Researcher: The target is a tail assembly chaperone from metagenomes, possibly just one domain of it: MRKIKIEKWKSKVPKYDEGKIVGTEDKDEDLLIAFNVLIANKKPEEMPRGLDKFRTFGRLSKAFEKADETGFLELEEADYKFLKDSIEKDVPASWGMNANIMKAMEEFLDAKAEE

The starting design is a 94-residue minibinder: SRYALDARELVALLREQGVDLPISRREIGLEAGDPQAEVRGSIWSRQIAMAQDAEDRADFVEFLSEEAGRPLTPEERRIALDILEHPERYLSRQ

A model of the two together, with the target as the first chain:
């Protein structure tokens, strides 16, 4: 079991008007939103096979809901490894310019097993 | 061409067909003003999107049985599979 604090931050994102950038706006972000982007970008061949892909997402959904209430993401080892693999393989290149995301990913990767 | 079924629609259609699963409104993203509920609803909708062929649909229905904490009856299973395979039949009646 690993326990990760849910870090929250604001990001500046492009503001678009008719397909053109007209400025920036603040967007509330956190680690759970970042993981949703990583999960969305996984390729089918990177997913567990068969029923296990649905079970994995089911466990993640419940862990995310509890984390929203407690401020901590609690993951069994298999689910921690699934998200770690997503960080290692699927991180968008633009994330390297975002200190808040990179700090949150670093803290996730530094989380220690607690039993 | 093809309709993309989301988690809210799936649960509503199941209920209309007499398949009542103990899945909370929060789990399927019905708290529309809550960004974290939208994240959870998005995860469920991705599971539905992964249920594209007959084998994946059967696996997803087995997952639904696990989430419900009971085996689905043969009738419930057939209904769930039909909704997943042919959502347009159920959604177009409106």
């Amino acid at each position: 079991m690993r326990k990760i604090k849910i870090e929250k931050w604001k990001s500046k994102v492009p503001k678009y008007d008719e397909g053109k950038i007209v400025g920036t706006e603040d967007k509330d972000e956190d680690l759970l939103i970042a993981f949703n982007v990583l999960i969305a970008n996984k390729k089918p061949e990177e997913m567990p096979r068969g029923l296990d892909k649905f079970r994995t997402f089911g466990r993640l959904s419940k862990a995310f809901e509890k984390a929203d209430e407690t401020g901590f993401l609690e993951l069994e080892e298999a689910d921690y490894k699934f998200l770690k693999d997503s960080i290692e393989k699927d991180v968008p290149a633009s994330w390297g310019m975002n200190a808040n995301i990179m700090k949150a990913m670093e803290e996730f990767l530094d989380a220690k097993a607690e039993e | 061409s093809r309709y993309a079924l989301d988690a809210r629609e799936l649960v509503a259609l199941l209920r209309e067909q007499g398949v009542d699963l103990p899945i909370s409104r929060r789990e399927i993203g019905l708290e529309a003003g809550d960004p974290q509920a939208e994240v959870r609803g998005s995860i469920w909708s991705r599971q539905i999107a992964m249920a594209q062929d007959a084998e994946d649909r059967a696996d997803f229905v087995e997952f639904l049985s696990e989430e419900a904490g009971r085996p689905l009856t043969p009738e419930e299973r057939r209904i769930a599979l039909d909704i997943l395979e042919h959502p347009e039949r159920y959604l177009s009646r409106q």

What does the site look like?

Modeller: It is mostly helical. The target's Leu51, Phe54 and Phe57 offer a hydrophobic surface, with positively charged Lys53, Arg55 and Lys62 nearby and acidic Glu65 and Asp68 further along. Every structure and every gain, loss or tie described here is computed, not measured.

Researcher: What does Glu66→Met do in the binder's helix 3?

Modeller: It ranks far worse. Glu66 forms a salt bridge with target Arg55, and the mutant cannot be placed reliably on the target. Methionine is uncharged, so losing that pairing is the likely cause.

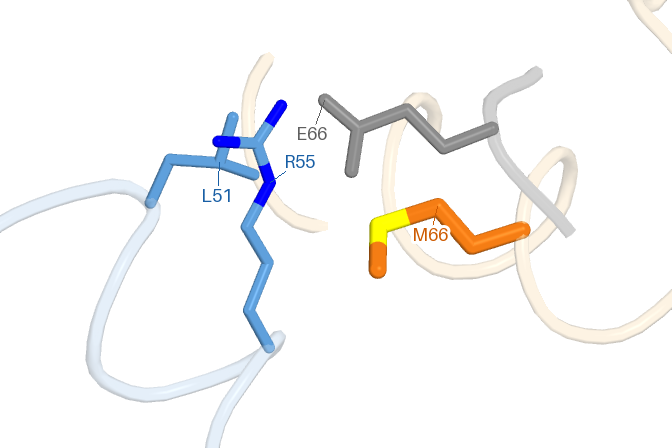
Glu66→Met near target Leu51 and Arg55, with the old side chain gray, the new one orange and target residues blue. The close-ups each come from a single predicted structure, whose polar contacts are dashed; a bond that most other predictions lack is treated as absent in the text.

Researcher: And Gln47→Met, in helix 2?

Modeller: The modelled interface improves, making this the running best. Methionine gives up glutamine's hydrogen bond to the backbone of target Phe54 but still lies against Phe54 and Phe57, and binder Asp56 now touches Phe54 too. A flexible, nonpolar side chain probably suits these rings better than an amide.

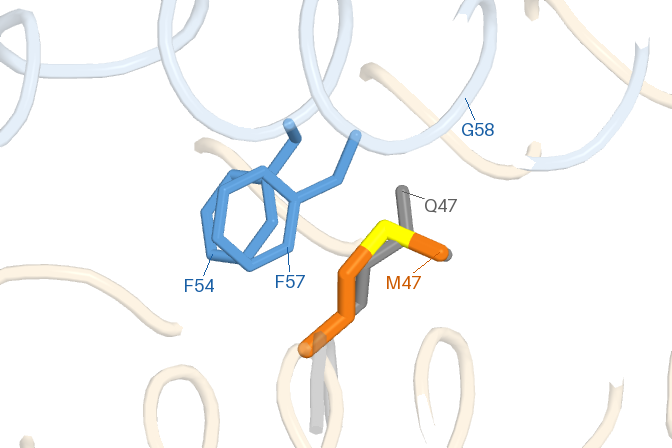
Gln47→Met beside target Phe54, Phe57 and Gly58.

Researcher: What about Arg46→Ser and Met47→Gly in helix 2, with Phe60→Val in helix 3?

Modeller: That mutant ranks far worse, with no dependable docking. In the running best, all three residues touch target Phe54 or Phe57, and Arg46 hydrogen-bonds to the backbone of target Lys42. Shrinking them together presumably uncovers the rings, though the blame cannot be divided.

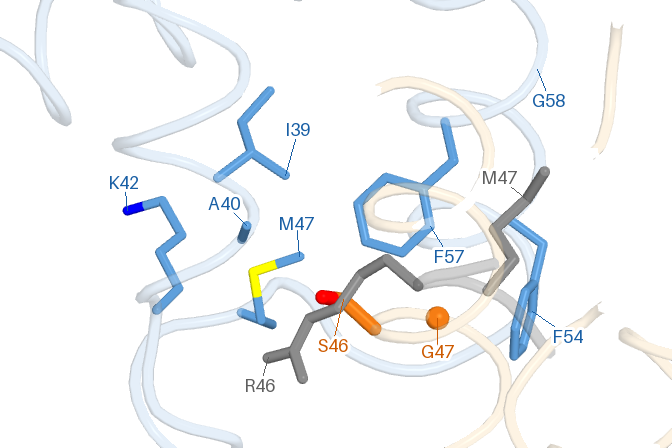
Arg46→Ser and Met47→Gly near target Lys42, Phe54 and Phe57.

Researcher: How does Arg40→Gln fare, in helix 2?

Modeller: It ranks about the same, so Arg40 stays. Glutamine loses the salt bridge to target Asp68, keeps contact with Glu65 and adds Phe64. That bridge seems dispensable here.

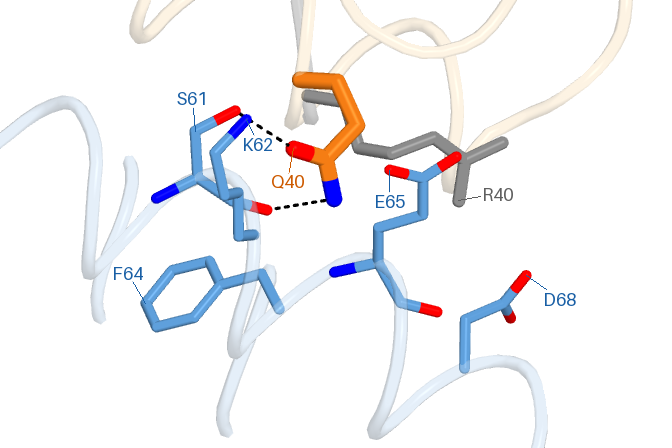
Arg40→Gln with target Phe64, Glu65 and Asp68.

Researcher: Suppose the loop mutation Gln36→Asn joins Met50→Lys in helix 2 and Asp59→Asn in helix 3?

Modeller: The ranking hardly moves, and none is kept. Binder residue 36 lets go of target Asp30 and Asp68, while residue 59 keeps its neighbours. Lys50 loses target Phe54 but stays against Lys53 and Phe57 and hydrogen-bonds to the Lys42 backbone. Gains and losses may cancel.

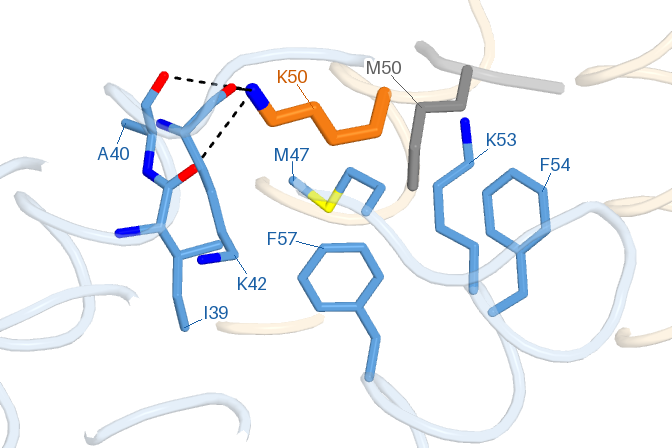
Met50→Lys among target Lys42, Met47, Lys53, Phe54 and Phe57.

Researcher: What of Leu13→Ala in helix 1, Pro35→Arg in a loop and Gln52→Arg in helix 2?

Modeller: They tie with the running best and are left behind. Binder positions 13 and 52 have no stable target contact before or after. Arg35 reaches target Ile33 and the Asp28 backbone, but also approaches positively charged Lys27, which may offset the benefit.

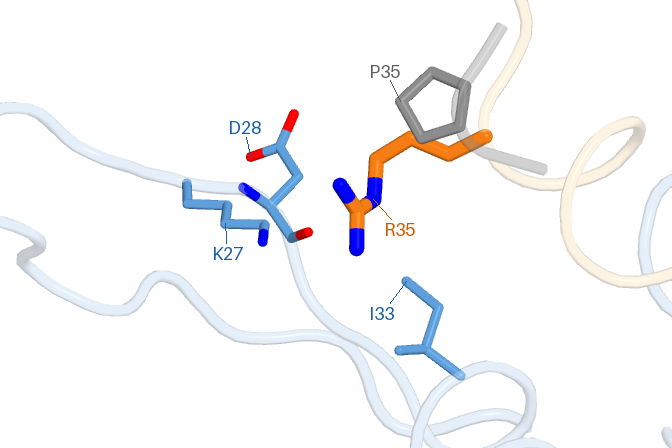
Pro35→Arg beside target Lys27, Asp28 and Ile33.

Researcher: And the loop mutations Arg26→Glu and Glu27→Leu, together with Met47→Asn?

Modeller: The modelled interface deteriorates sharply. Binder residue 26 loses a salt bridge to target Glu69, while Leu27 trades an unfavorable approach to target Glu65 for contact with Gly58, Ser61 and Lys62. Asn47 hydrogen-bonds to the target's Phe54 backbone, as glutamine does. Putting an amide back against the rings may be costly, but its effect is not isolated.

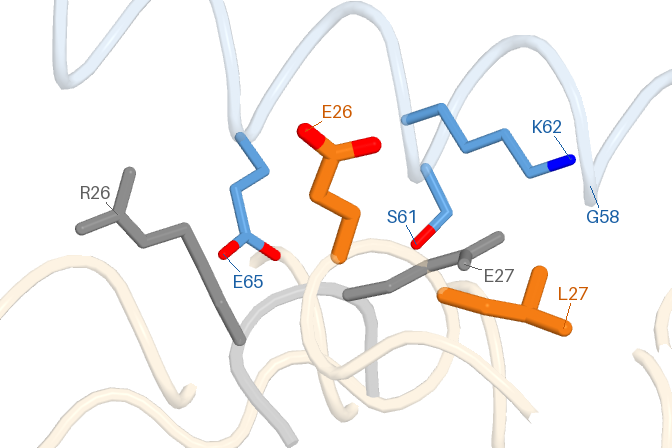
Arg26→Glu and Glu27→Leu near target Lys62 and Glu65, with the old binder laid onto the new pose.

Researcher: What happens with Asp56→Leu in helix 3?

Modeller: The ranking is essentially unchanged, and Asp56 remains. Leucine keeps contact with target Phe54 but loses the salt bridge to Lys53. Either that bridge contributes little or nonpolar packing compensates.

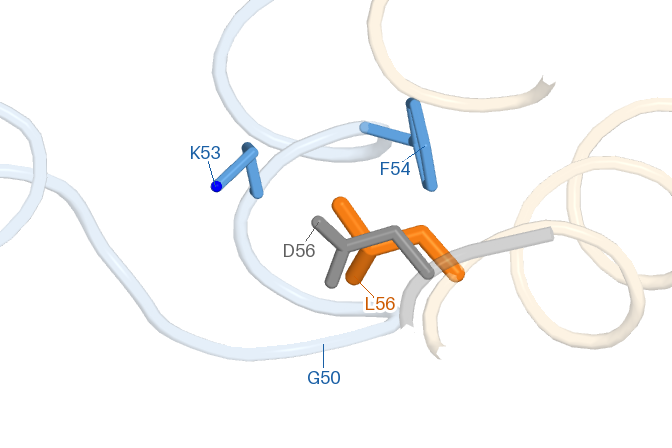
Asp56→Leu near target Gly50, Lys53 and Phe54.

Researcher: And Trp44→Asn in helix 2?

Modeller: It ranks level with the running best and is not adopted. The binder shifts, but either side chain hydrogen-bonds to target Ser61, so the large ring appears unnecessary.

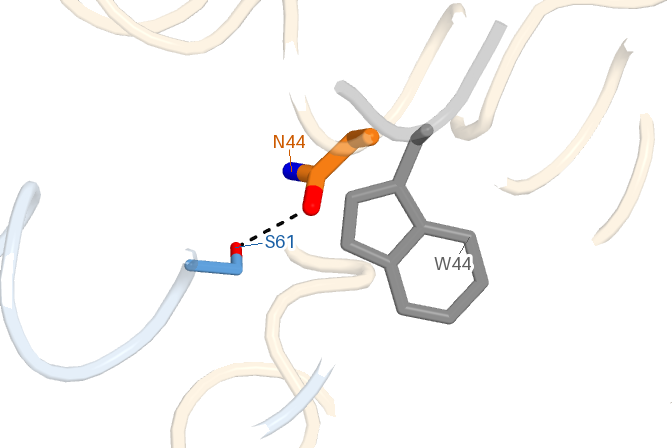
Trp44→Asn next to target Ser61.

Researcher: How about Met47→Tyr and Ala51→Phe in helix 2, plus Asp59→Trp in helix 3?

Modeller: This ranks far worse, and no trustworthy complex emerges. The original residues all border target Phe54, Ala51 only grazing it. Three added aromatic side chains may overcrowd that space.

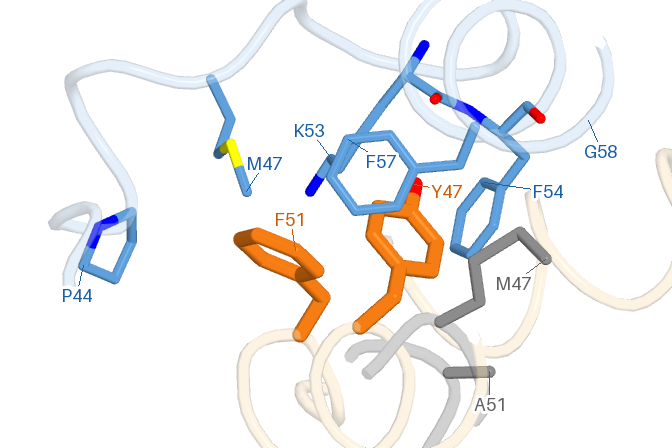
Met47→Tyr and Ala51→Phe around target Lys53, Phe54 and Phe57.

Researcher: What do the loop mutations Arg26→Ala and Glu27→Arg do, with Asp82→Glu in helix 4?

Modeller: The mutant ranks better, and all three join Met47 in the running best. Where Glu27 puts a negative charge near target Glu65, Arg27 forms a salt bridge with it and lies along Ser61 and Lys62, despite that lysine's like charge. Ala26 gives up the bridge to target Glu69, and binder residue 82 has no lasting contact either way. The charge reversal plausibly drives the gain, but is not tested alone.

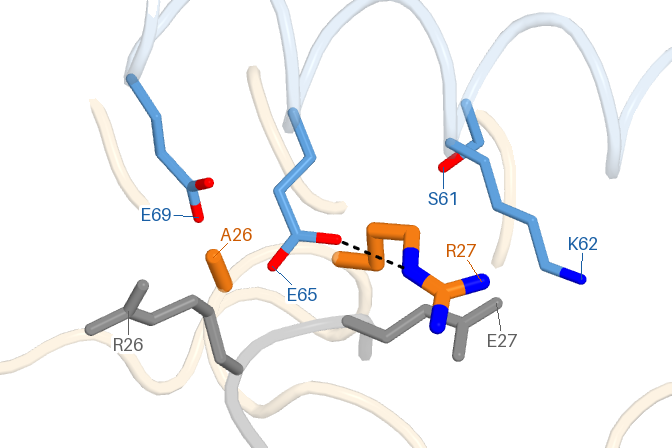
Glu27→Arg and Arg26→Ala with target Ser61, Lys62, Glu65 and Glu69.

Researcher: From there, what about Arg27→Tyr and Gln36→His at loop positions, with Ser42→Ala in helix 2?

Modeller: The modelled interface deteriorates. Tyr27 hydrogen-bonds to the backbone of target Gly58 but lacks the Glu65 bridge. Binder residue 36 moves from target Lys27, Asp28 and Ile33 to Asp30, Leu32 and Asp68, while binder residue 42 stays peripheral. The new hydrogen bonds apparently do not repay the losses.

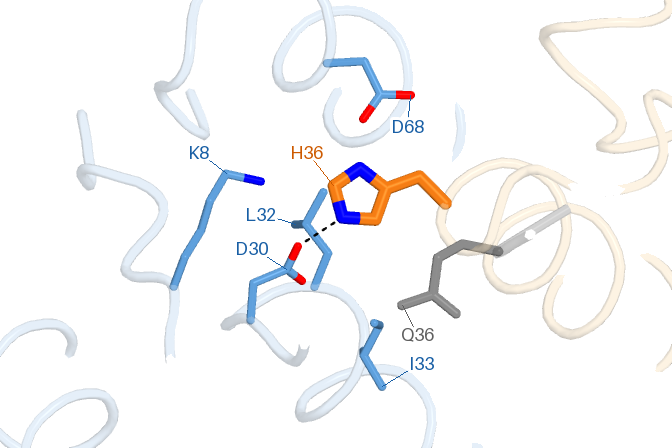
Gln36→His near target Asp30, Leu32 and Asp68, with the old binder laid onto the new pose.

Researcher: What does Glu66→Asp do in helix 3?

Modeller: It ranks worse. The salt bridge to target Arg55 survives, but elsewhere binder Arg27 loses packing against target Glu65, and binder Gln36 against target Ile33. The shorter side chain may hold its bridge at the expense of the overall fit.

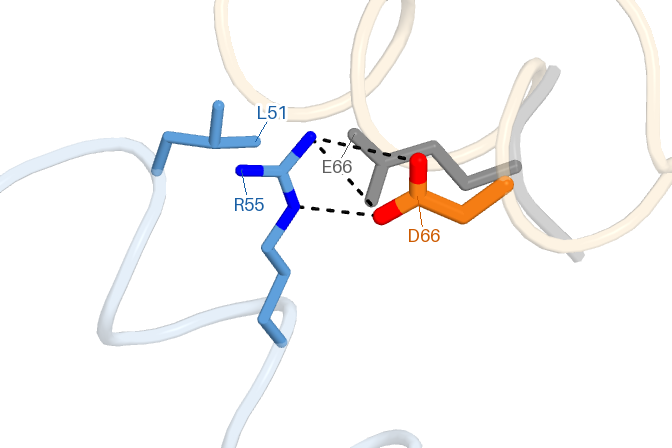
Glu66→Asp beside target Leu51 and Arg55.

Researcher: And Gln36→Val in the loop, with Arg46→Ser and Met47→Arg in helix 2?

Modeller: Together they rank far worse, leaving the binder's placement uncertain. Valine cannot make glutamine's side-chain hydrogen bond to the target's Asp28 backbone, and serine probably cannot reach the Ala40 and Lys42 backbones as arginine does. Binder position 47 also becomes charged where it faced two phenylalanines. Any of these could contribute.

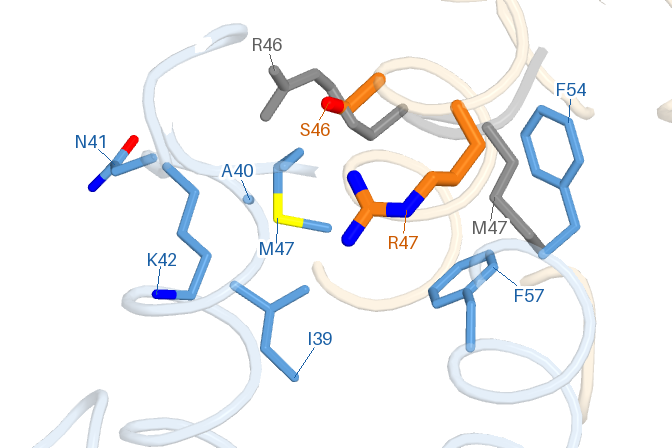
Met47→Arg and Arg46→Ser near target Ala40, Lys42, Phe54 and Phe57.

Researcher: How does Phe63→Glu fare in helix 3?

Modeller: The modelled interface deteriorates greatly. Phe63 covers target Phe54, Arg55 and Gly58. Glutamate still touches the first two and even adds a salt bridge to Arg55, but loses Gly58. A broad ring probably fills the space over that glycine in a way a charge pair cannot replace.

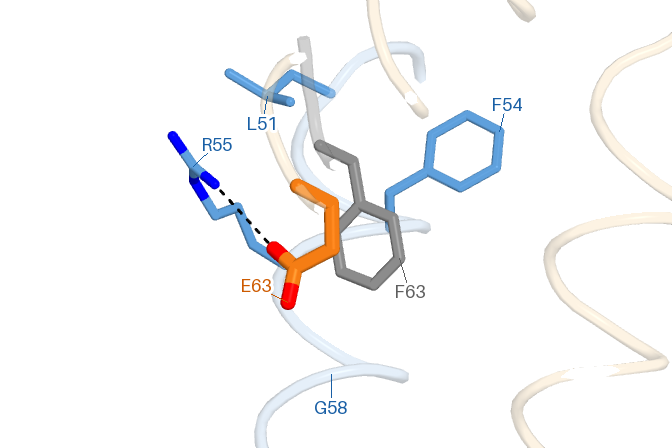
Phe63→Glu against target Phe54, Arg55 and Gly58.

Researcher: What about Ile43→Tyr, Trp44→Leu and Met50→Asp, all in helix 2?

Modeller: The mutant ranks far worse and has no convincing docked arrangement. Ile43 nestles among target Asn36, Ile39, Phe57, Ser61 and Phe64, where tyrosine may be too large. Aspartate brings a charge where Met50 meets target Phe54 and Phe57. Trp44 only brushes target Ser61, making it a less likely culprit.

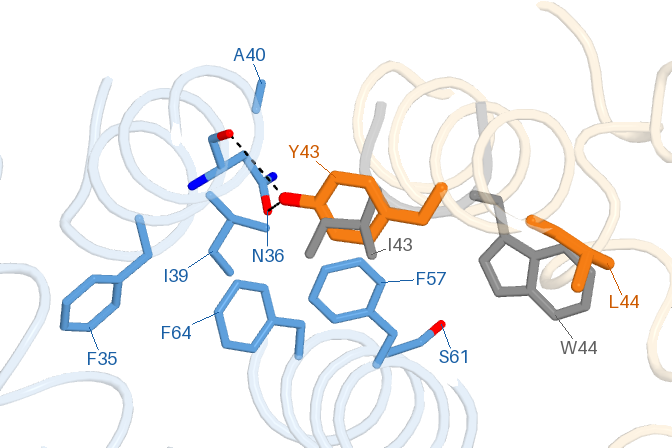
Ile43→Tyr and Trp44→Leu among target Ile39, Phe57, Ser61 and Phe64.

Researcher: And the loop mutation Gln36→Asn on its own?

Modeller: It ranks worse. The shorter amide leaves target Lys27, Asp28 and Ile33 for Asp68, and binder Asp34 comes close to that same negative charge. The earlier tie involving this mutation has different companions and a different starting fit, so glutamine's reach seems to matter in this context.

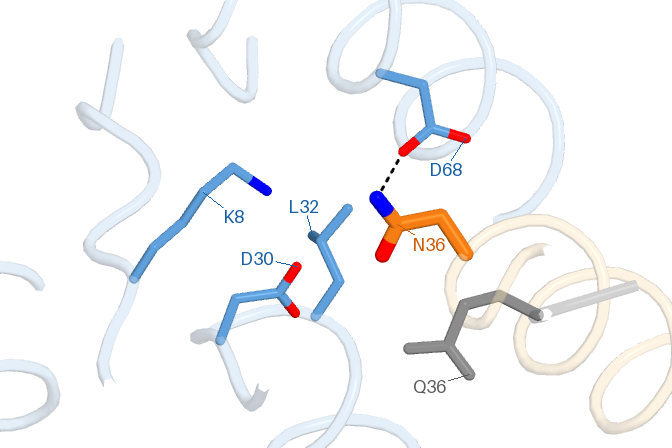
Gln36→Asn near target Asp30, Leu32 and Asp68, with the old binder laid onto the new pose.

Researcher: What comes of Glu62→Tyr in helix 3?

Modeller: The modelled interface deteriorates. Both side chains rest on target Leu51, so the local contact does not explain it. Farther away, binder Ser24 loses its hydrogen bond to target Glu65, and binder Arg27 its packing on target Ser61 and Glu65.

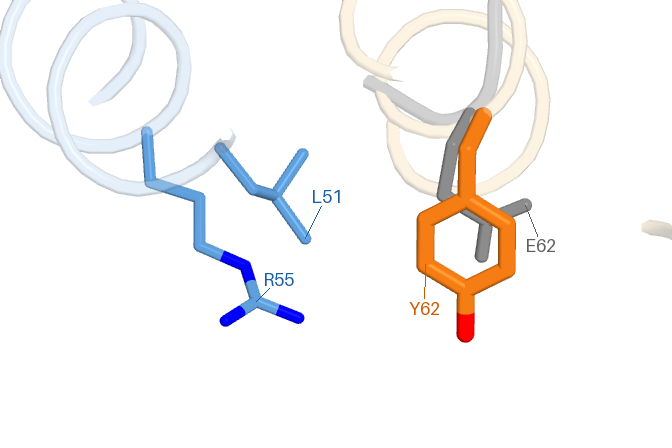
Glu62→Tyr beside target Leu51 and Arg55.

Researcher: And Ile43→Leu in helix 2?

Modeller: It ranks worse. Leucine keeps target Ile39, Ser61 and Phe64 and gains Leu60, but loses Asn36 and Phe57. Since the two side chains are equal in size and both nonpolar, their branching probably makes the difference.

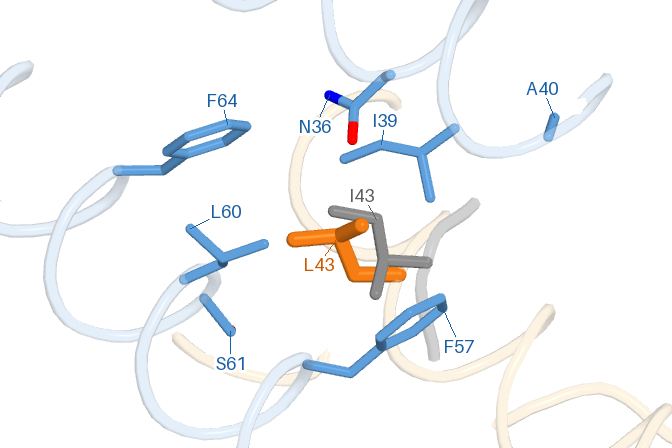
Ile43→Leu among target Asn36, Ile39, Phe57, Leu60 and Phe64.

Researcher: Which design is best overall?

Modeller: The one carrying Arg26→Ala, Glu27→Arg, Gln47→Met and Asp82→Glu. It ranks far better than the start, and its interface is predicted with confidence: SRYALDARELVALLREQGVDLPISRARIGLEAGDPQAEVRGSIWSRMIAMAQDAEDRADFVEFLSEEAGRPLTPEERRIALEILEHPERYLSRQ

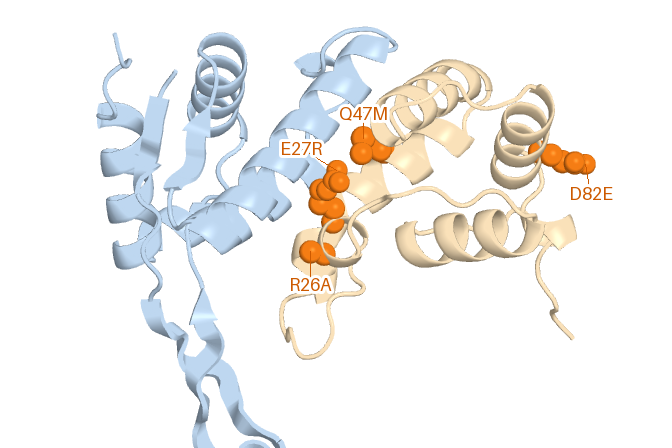
The whole final complex, with the target pale blue, the binder pale orange and side chains that differ from the start as orange spheres.

Researcher: So what does this target want from a binder?

Modeller: The predictions favor well-fitted nonpolar cover for target Phe54 and Phe57, supplied by binder Ile43, Met47, Met50, Phe60 and Phe63. Single mutations support isoleucine over leucine at 43, methionine over glutamine at 47, and phenylalanine over glutamate at 63.

Around that core, they favor long polar side chains on the binder: Glu66 for target Arg55, Gln36 for the target's Asp28 backbone, and probably Arg27 for target Glu65. Binder Arg46 may help through hydrogen bonds to the target's backbone, though it is never changed alone. Binder positions 40, 44 and 56 each tolerate the single replacement tried.

The predictions argue against shortening binder Glu66 or Gln36, removing the charge at 66, or putting tyrosine at 62. Combined mutations also warn against stripping or crowding the cover on the target's phenylalanines. An extra salt bridge or hydrogen bond is no guarantee of a better rank, especially when it costs nonpolar packing.